The target was a DUF433 domain-containing protein from Halobacteria. Its site combined helical surface with neighboring loops, offering both nonpolar side chains and exposed backbone to the binder, an antibody Fv.

Target sequence: MFGNARILLNHLNNKYGIVMVRVVETEGVLGGKPRIKGTRVSAEQVYEMYRQKDMSPTEIAEILPSVDLEGVESAIMYEQSC

Starting design: VH: QVQLQESGAELVRPGASVKLSCKASGYDLDDLLMNWVKQRPGQGLEWIGNIDLGNGKTNYNQKFKDKATLTVDKSSNTAYIQLSSPTSEDSAVYYCTRDNNYLDYWGQGTTLTVSA VL: DIQLTQSPALMSASPGEKVTMTCSASSSVYYVYWYQQKPRSSPKPWIYLTSNLVSGVPARFSGSGSGTSYSLTISSMEAEDAATYYCQQVSGGRLTFGGGTKLELK

This is the structural model for those sequences.
């Protein structure tokens, strides 16, 4: 059940080329939490910065220099779709 | 497992340019920023700048802009810091450290001694 | 650039004592990070985004603060906690460190 939902999500991301392709889940990385691909920055962390600290996506990318603006936007969209 | 292996200790004369290296390796290594940090004996940490291992773009602390040059060899995942016209003020331990949400992995440090 | 001032520069604590050290920023920042360094060793990440413990950091550690005022607290000092602690911030893609607080075992 768990794996089927993720396979579908990954398929839709690939088919439409949407920004959410930048968010992945990997067993053993951040306990499997959704994260920006290539980093240890969770989507949840980015969304908390966006919603609770009222930071713009540009401001978030400026204080997380290992993440670019597209990755930040992907993380925000991922959390909004949940 | 991520590892940052720095070059060995250096003893140089004033004015003799020196280049230190930091080789990155590991299974979860992606394009990330490599930071360089200076620590003089008995003193605190000072950020020098960073370089993107993937595209070579640099960002410098203004204090070090005329002292340090950061470069990368993408094929070997090795970052370099070159110090121009070293003086005794440049004697320090130089750390490379990876930025991934925070400075998560640190090299062992390279001790640079600039003789009088 | 934003300056970080750590206080006190040097402090001592006996086992079991509560320890609090501070990090003050010259202007408001969104987050502060903390690093632990022991003699002849590289710094270790300790607390990120003000209050999140890095994996493996003992639960007796906590971080708090906002704006220009941040702190690291150890609820009950252990001998192994003796070290120098550095705060750090990121603003405009640029990093700055505080001067450090050296914590000694009394």
């Amino acid at each position: 059940m768990f794996g089927n939902a993720r396979i579908l999500l990954n398929h839709l991301n690939n088919k439409y080329g949407i920004v959410m392709v930048r968010v992945v889940e990997t067993e053993g990385v951040l306990g499997g939490k959704p994260r920006i691909k290539g980093t240890r920055v969770s989507a949840e962390q980015v969304y908390e910065m966006y919603r609770q600290k009222d930071m713009s996506p540009t401001e978030i990318a400026e204080i997380l220099p290992s993440v670019d603006l597209e990755g930040v936007e992907s993380a925000i969209m991922y959390e909004q779709s949940c | 497992q991520v590892q940052l292996q720095e070059s060995g200790a250096e003893l140089v004369r004033p004015g003799a340019s020196v280049k230190l290296s930091c080789k990155a390796s590991g299974y979860d290594l992606d394009d990330l920023l490599m930071n360089w940090v200076k620590q003089r004996p008995g003193q605190g940490l000072e950020w020098i700048g960073n370089i993107d291992l993937g595209n070579g773009k640099t960002n410098y602390n203004q204090k070090f802009k005329d002292k340090a040059t950061l470069t990368v060899d993408k094929s070997s995942n090795t970052a370099y810091i070159q110090l121009s016209s070293p003086t005794s003020e440049d004697s320090a331990v130089y750390y490379c450290t990876r930025d991934n949400n925070y400075l998560d992995y640190w090299g062992q440090g390279t001790t640079l001694t600039v003789s009088a | 650039d934003i300056q970080l001032t750590q206080s006190p520069a040097l402090m001592s604590a006996s086992p079991g004592e509560k320890v609090t050290m501070t990090c003050s920023a010259s202007s408001s920042v969104y987050y502060v990070y903390w690093y632990q360094q022991k003699p002849r060793s590289s710094p270790k990440p300790w607390i990120y985004l003000t209050s999140n413990l890095v994996s493996g950091v003992p639960a007796r550690f906590s971080g708090s603060g906002s704006g220009t005022s941040y702190s690291l607290t150890i609820s009950s000092m252990e001998a192994e906690d003796a070290a120098t602690y550095y705060c750090q911030q990121v603003s405009g893609g640029r990093l700055t460190f505080g001067g450090g607080t050296k914590l000694e075992l009394k």

Every structure and binding outcome here was predicted from a modeled interface, not measured. Binder residues are marked HC (heavy chain) or LC (light chain) and numbered sequentially along each chain; unmarked residues belong to the target.

At the start, the HC loops met the Gly38 to Val41 loop, Gln45 and Pro65. The LC loops lay across residues from Gln45 to Ile63.

The first step was LC Tyr33→His in CDR-L1, where the tyrosine only grazed Ile63 and Leu64. The variant was expected to bind far less tightly than the starting design, which remained the current lead. No reliable bound structure emerged. Such faint contacts did not explain the loss, though the larger ring may have supported the surrounding binder loops.

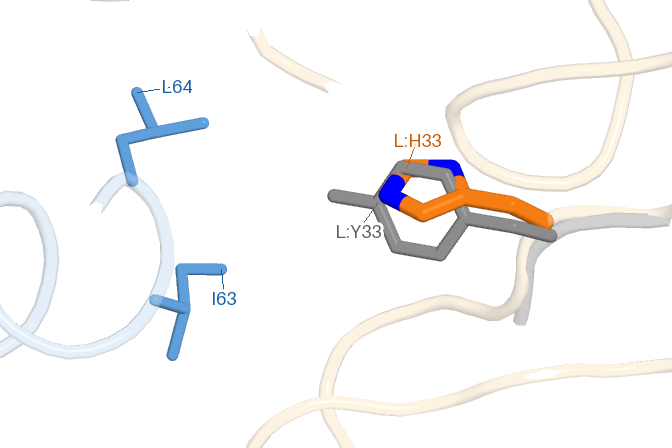
LC Tyr33→His overlaid on the earlier design's pose near Ile63 and Leu64, with the old side chain gray, the new one orange and target residues blue. Each close-up shows one of several predicted models, with close polar atoms joined by dashes; some don't hold up in repeat predictions, and the text doesn't count them.

HC Leu33→Phe changed a CDR-H1 residue that rested against Pro65. Its predicted affinity came out about even with the current lead, and the leucine stayed. Phenylalanine also rested on Pro65, while HC Asp30 lost its contact with Gly38. Either nonpolar side chain seemed able to cover the proline, with no net benefit from the extra bulk.

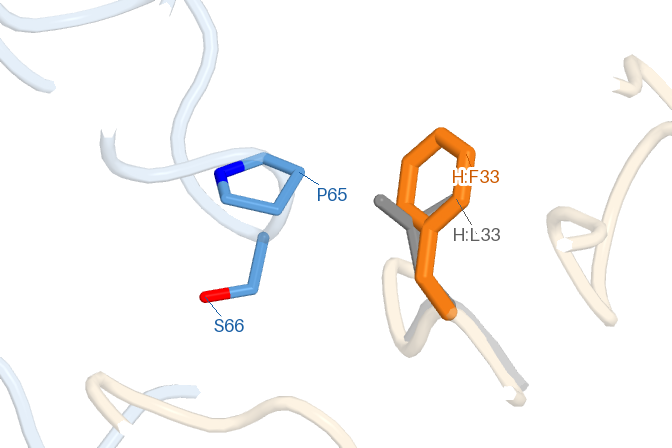
HC Leu33→Phe beside Pro65 and Ser66.

HC Asp31→Ser, also in CDR-H1, replaced an aspartate that had no persistent contact with the target. By prediction, the variant probably bound more strongly, and it became the current lead. The serine's backbone formed a hydrogen bond with the backbone of Gly38. Since the bond did not involve the side chain, the benefit was likely indirect: a small, uncharged residue may have let the loop settle closer.

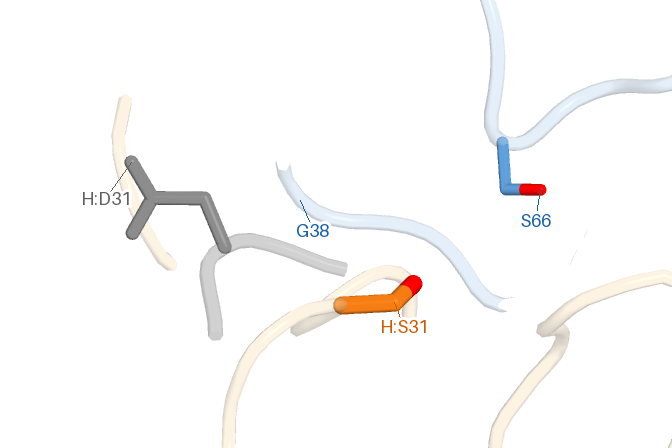
HC Asp31→Ser near Gly38 and Ser66, with the earlier binder overlaid on the new pose.

LC Gly93→Tyr added a side chain in CDR-L3, where glycine shared a main-chain hydrogen bond with Glu62. With this change in place, the binder was modeled to hold the target far more loosely, so the glycine stayed. Tyrosine lay against Glu62 and Pro65, but the hydrogen bond was gone. Fitting the ring may have pulled the backbone out of register.

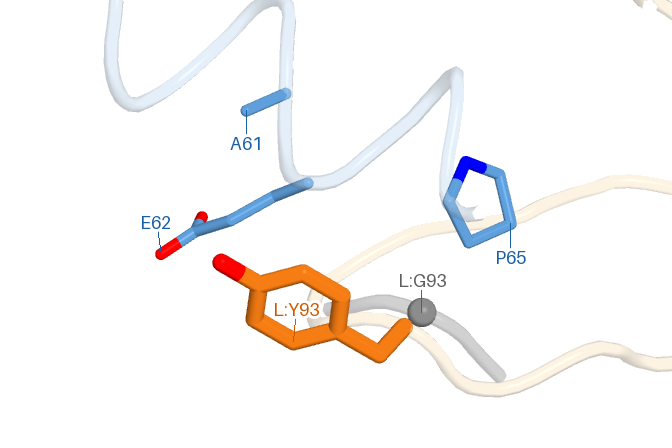
LC Gly93→Tyr with Ala61, Glu62 and Pro65.

In CDR-H3, HC Asn100→Trp replaced a residue that sat against Thr39 and Arg40 and hydrogen-bonded to the Arg40 backbone. Introducing tryptophan sharply decreased the predicted affinity, and the change was dropped. The variant could not be placed on the target with confidence. The indole was probably too large for a spot where a compact amide had reached the target's main chain.

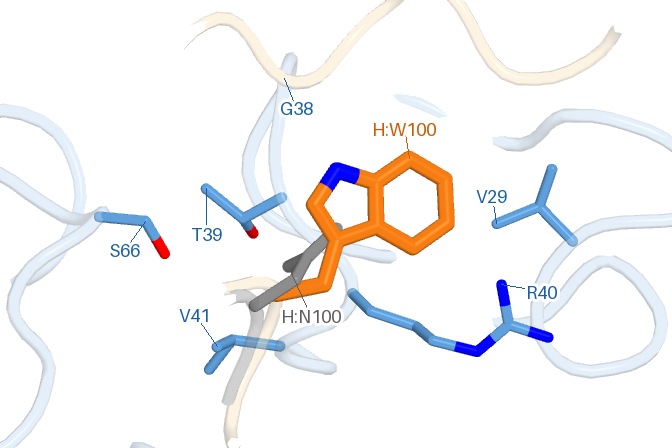
HC Asn100→Trp among Val29, Gly38, Thr39, Arg40, Val41 and Ser66.

The next step, LC Gly93→Arg, returned to the glycine whose backbone paired with that of Glu62. This variant was expected to bind more tightly than the current lead and replaced it, carrying HC Ser31 along. Arginine kept the Glu62 bond, lay against Glu62 and Pro65, and added hydrogen bonds to the backbones of Ala61, Pro65 and Val67. Tyrosine had touched Glu62 and Pro65 too, so filling space was unlikely to be the reason. More plausibly, the flexible arginine brought its hydrogen-bond donors to exposed carbonyls without disturbing the existing pairing.

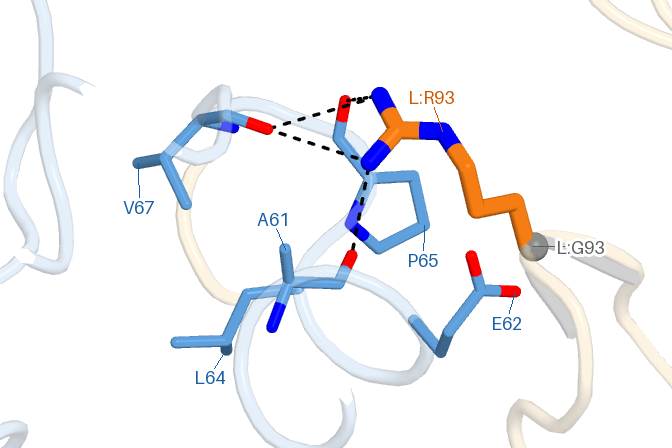
LC Gly93→Arg with Ala61, Glu62, Leu64, Pro65 and Val67.

LC Tyr31→Gln altered a CDR-L1 residue whose ring leaned on Met49, Lys53 and Ile63. The modeling suggested much weaker binding, and the tyrosine was retained. No dependable arrangement of the complex was found. Glutamine presumably could not replace a broad ring spanning methionine, isoleucine and the hydrocarbon stem of lysine.

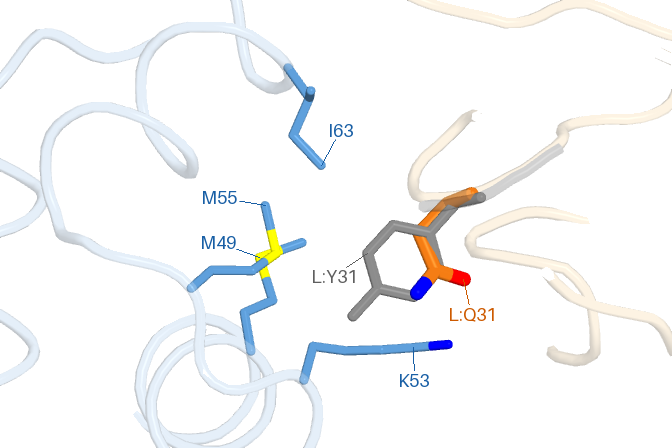
LC Tyr31→Gln overlaid on the earlier design's pose, with Met49, Lys53, Met55 and Ile63.

HC Asn100→His revisited the asparagine that contacted Thr39 and Arg40 and bonded to the latter's backbone. Set against the current lead, its computed affinity came out behind, and it was not kept. Histidine still touched Arg40 and made a main-chain hydrogen bond with it, but no longer met Thr39. The penalty was milder than with tryptophan, consistent with a close fit that tolerated rings less as they grew.

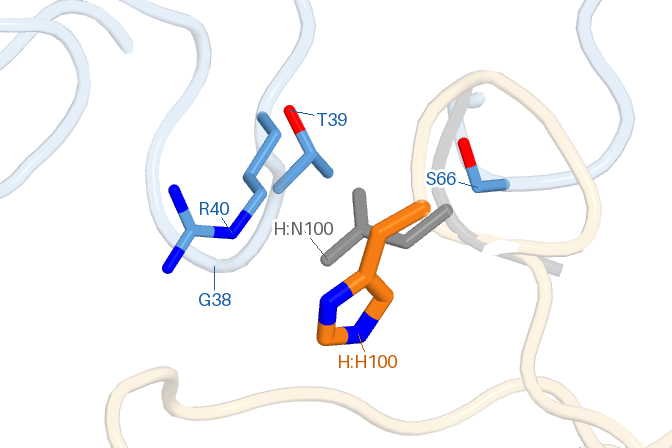
HC Asn100→His beside Gly38, Thr39, Arg40 and Ser66.

LC Val90→Ser changed a CDR-L3 residue nestled against Ile63 and Pro65. Once serine was in place, the binder was predicted to bind much more loosely, so the valine stayed. Serine still touched Ile63 and gained a hydrogen bond to its backbone, but lost Pro65. The new polar bond apparently could not repay the loss of nonpolar packing.

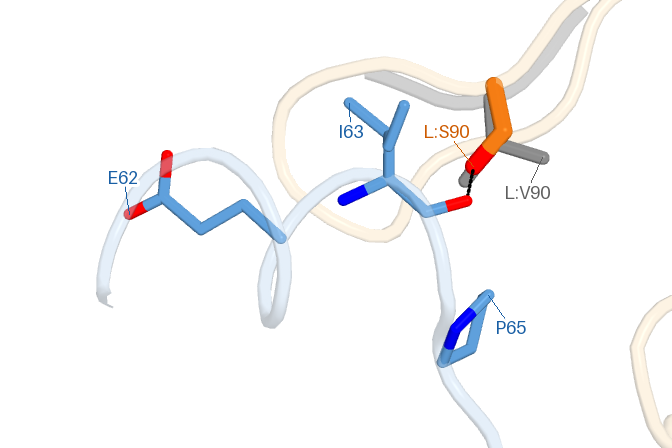
LC Val90→Ser with Glu62, Ile63 and Pro65.

Farther along CDR-L3, LC Leu95→Tyr replaced a leucine that only brushed Pro65. Introducing tyrosine increased the modeled affinity, and it joined HC Ser31 and LC Arg93 in the current lead. The new side chain sat against Pro65. Aromatic rings pair well with proline, and the longer residue probably closed a gap that leucine had left.

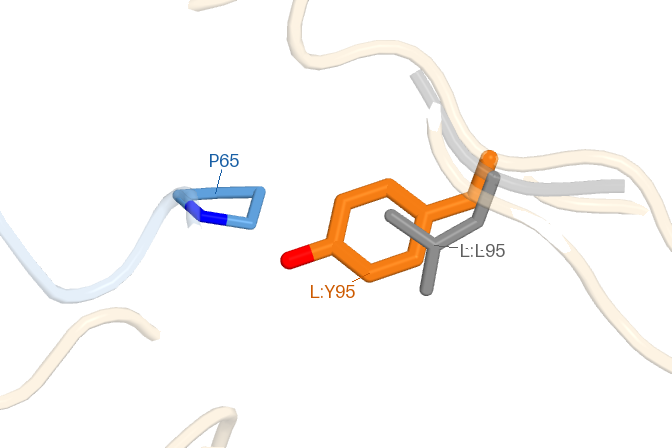
LC Leu95→Tyr next to Pro65.

LC Val90→Met put a longer nonpolar residue in place of the valine on Ile63 and Pro65. The variant was expected to bind far less tightly than the current lead and was set aside. Its position on the target could not be settled. Together with the serine result, this suggested that the position needed both nonpolar character and a compact shape.

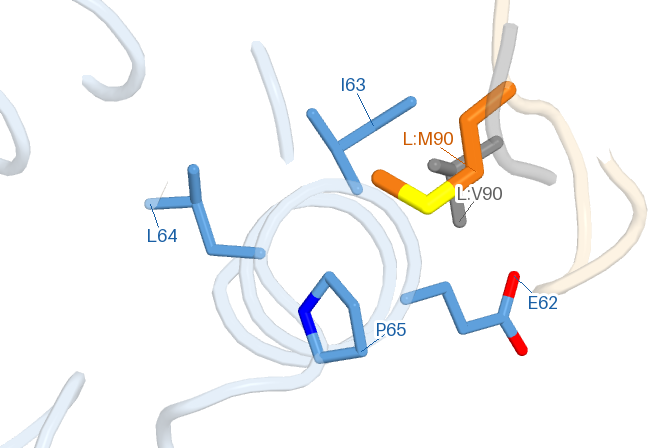
LC Val90→Met with Glu62, Ile63, Leu64 and Pro65.

In CDR-L2, LC Leu49→Phe changed a residue that lay against Gln45 and Met49. Its predicted affinity came out well behind that of the current lead, which stood. Phenylalanine kept both contacts and reached Leu64, but HC Asn100 lost Thr39 and HC Asn101 lost its hydrogen bond to Gln45. The ring may have shifted Gln45 or tilted the Fv, gaining local contact at the expense of CDR-H3.

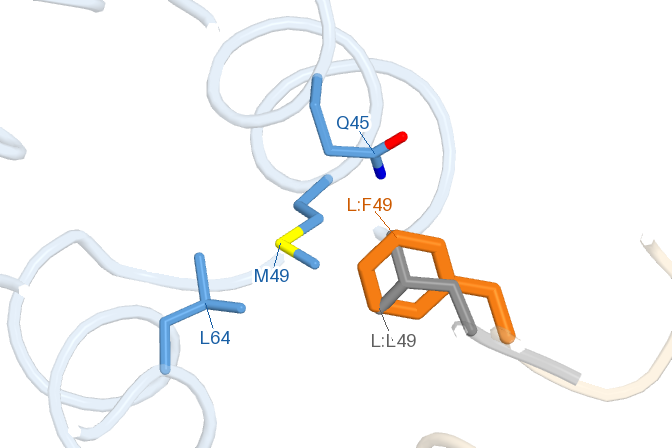
LC Leu49→Phe beside Gln45, Met49 and Leu64.

HC Asp99→Val replaced a CDR-H3 aspartate that made only glancing contact with Pro65 and Ser66. The prediction was for much weaker binding, and the change was not carried forward. Valine settled against Pro65, but HC Asn100 lost Thr39, HC Asn101 lost Val41 and LC Val90 lost Pro65. These scattered losses suggested that the aspartate helped hold the neighboring residues in position.

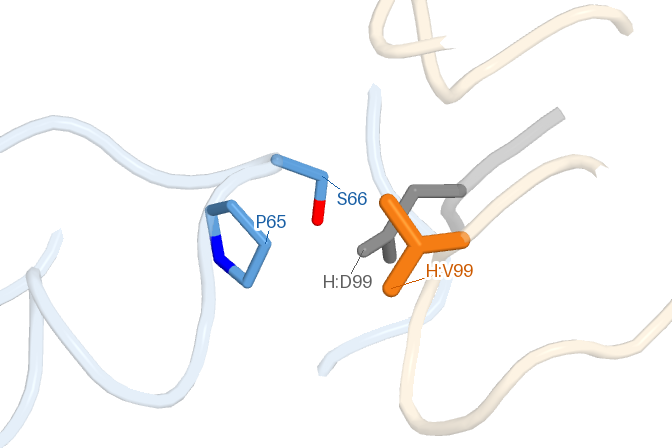
HC Asp99→Val near Pro65 and Ser66.

HC Asn101→His changed the CDR-H3 residue that touched Val41 and hydrogen-bonded to Gln45. With histidine there, the binder was computed to bind far more loosely, and the asparagine was kept. Histidine retained Val41 and made a hydrogen bond from its backbone to Ser66. However, the Gln45 bond disappeared, as did a main-chain bond between LC Gly92 and Glu62. The ring likely could not reproduce the amide's geometry without moving other parts of the interface.

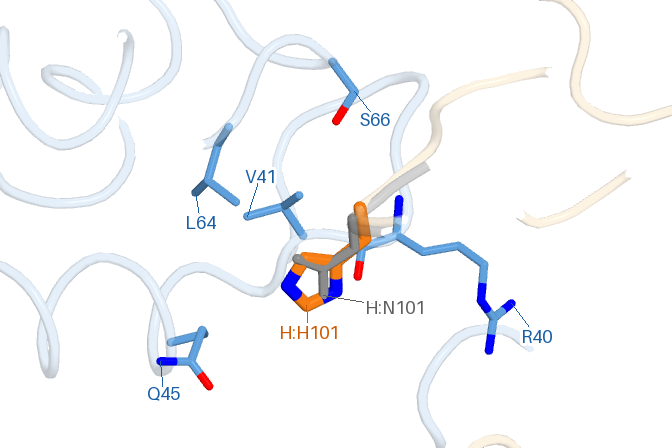
HC Asn101→His among Arg40, Val41, Gln45, Leu64 and Ser66.

HC Met34→Leu altered a CDR-H1 residue with no lasting target contact. The change left the predicted affinity essentially unchanged, and the methionine stayed. Leucine did not engage the target either, as might be expected of a conservative swap at a position that probably faced into the antibody.

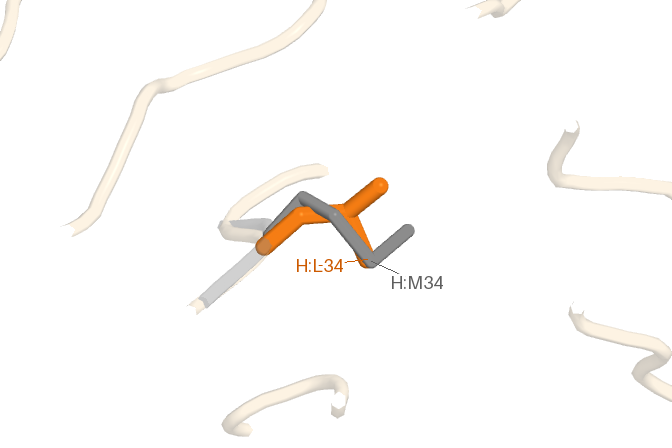
HC Met34→Leu, with no target residue near enough to be shown.

HC Asp99→Gln put a longer, neutral side chain in place of the aspartate that skimmed Pro65 and Ser66. The variant was expected to bind far less tightly than the current lead and was discarded. It yielded no trustworthy bound structure. Since neither valine nor glutamine could stand in, the aspartate's charge and short polar side chain may have organized CDR-H3, though its target contacts alone did not establish this.

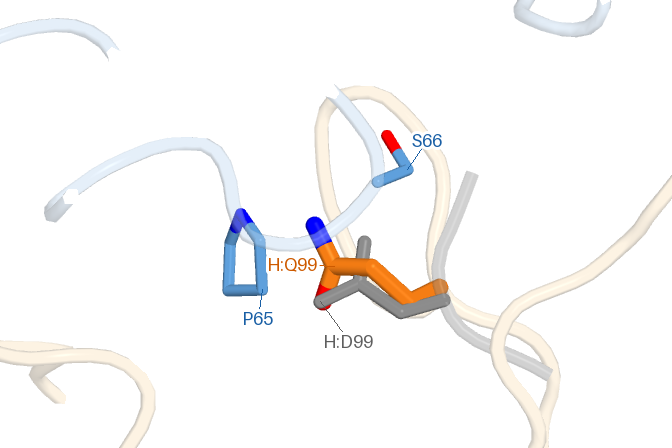
HC Asp99→Gln near Pro65 and Ser66.

The best design overall combined HC Asp31→Ser, LC Gly93→Arg and LC Leu95→Tyr. It was predicted to bind far more tightly than the starting design, and its interface was modeled with confidence.

Final design: VH: QVQLQESGAELVRPGASVKLSCKASGYDLDSLLMNWVKQRPGQGLEWIGNIDLGNGKTNYNQKFKDKATLTVDKSSNTAYIQLSSPTSEDSAVYYCTRDNNYLDYWGQGTTLTVSA VL: DIQLTQSPALMSASPGEKVTMTCSASSSVYYVYWYQQKPRSSPKPWIYLTSNLVSGVPARFSGSGSGTSYSLTISSMEAEDAATYYCQQVSGRRYTFGGGTKLELK

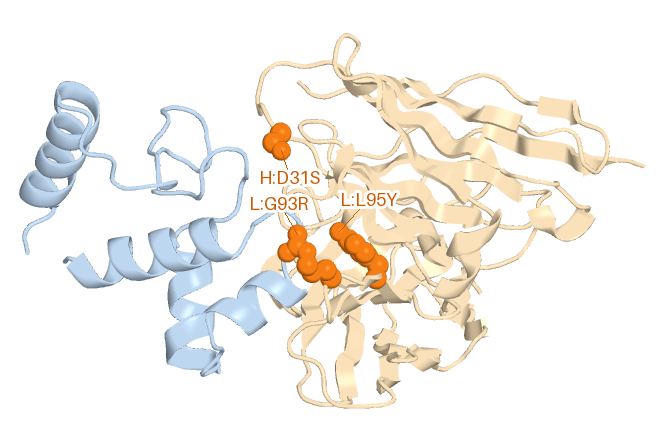
The whole final complex, with the target pale blue, the binder pale orange and the side chains that differ from the start as orange spheres.

For this target, the predictions favored closely fitted nonpolar cover over Met49, Ile63 and Pro65. That meant aromatic rings at LC Tyr31 and LC Tyr95, a compact branched side chain at LC Val90 and a medium aliphatic one at LC Leu49, while HC position 33 accepted leucine or phenylalanine. LC Tyr30 also met Met55 and Glu59, but was never varied.

Around that patch, they favored hydrogen bonds, especially to exposed target backbone. The long, flexible LC Arg93 served the Ala61 to Val67 stretch, and the short amides of HC Asn100 and HC Asn101 served the Arg40 backbone and Gln45, respectively. Serine was preferred to aspartate at HC position 31, although its Gly38 bond was not among the final design's contacts.

The predictions argued against extra bulk at LC Leu49, LC Val90, HC Asn100 and HC Asn101, against tyrosine at LC position 93, and against trading the packing of LC Tyr31 or LC Val90 for smaller polar groups. They also favored keeping LC Tyr33 and HC Asp99, which hardly touched the target yet tolerated none of the replacements tried.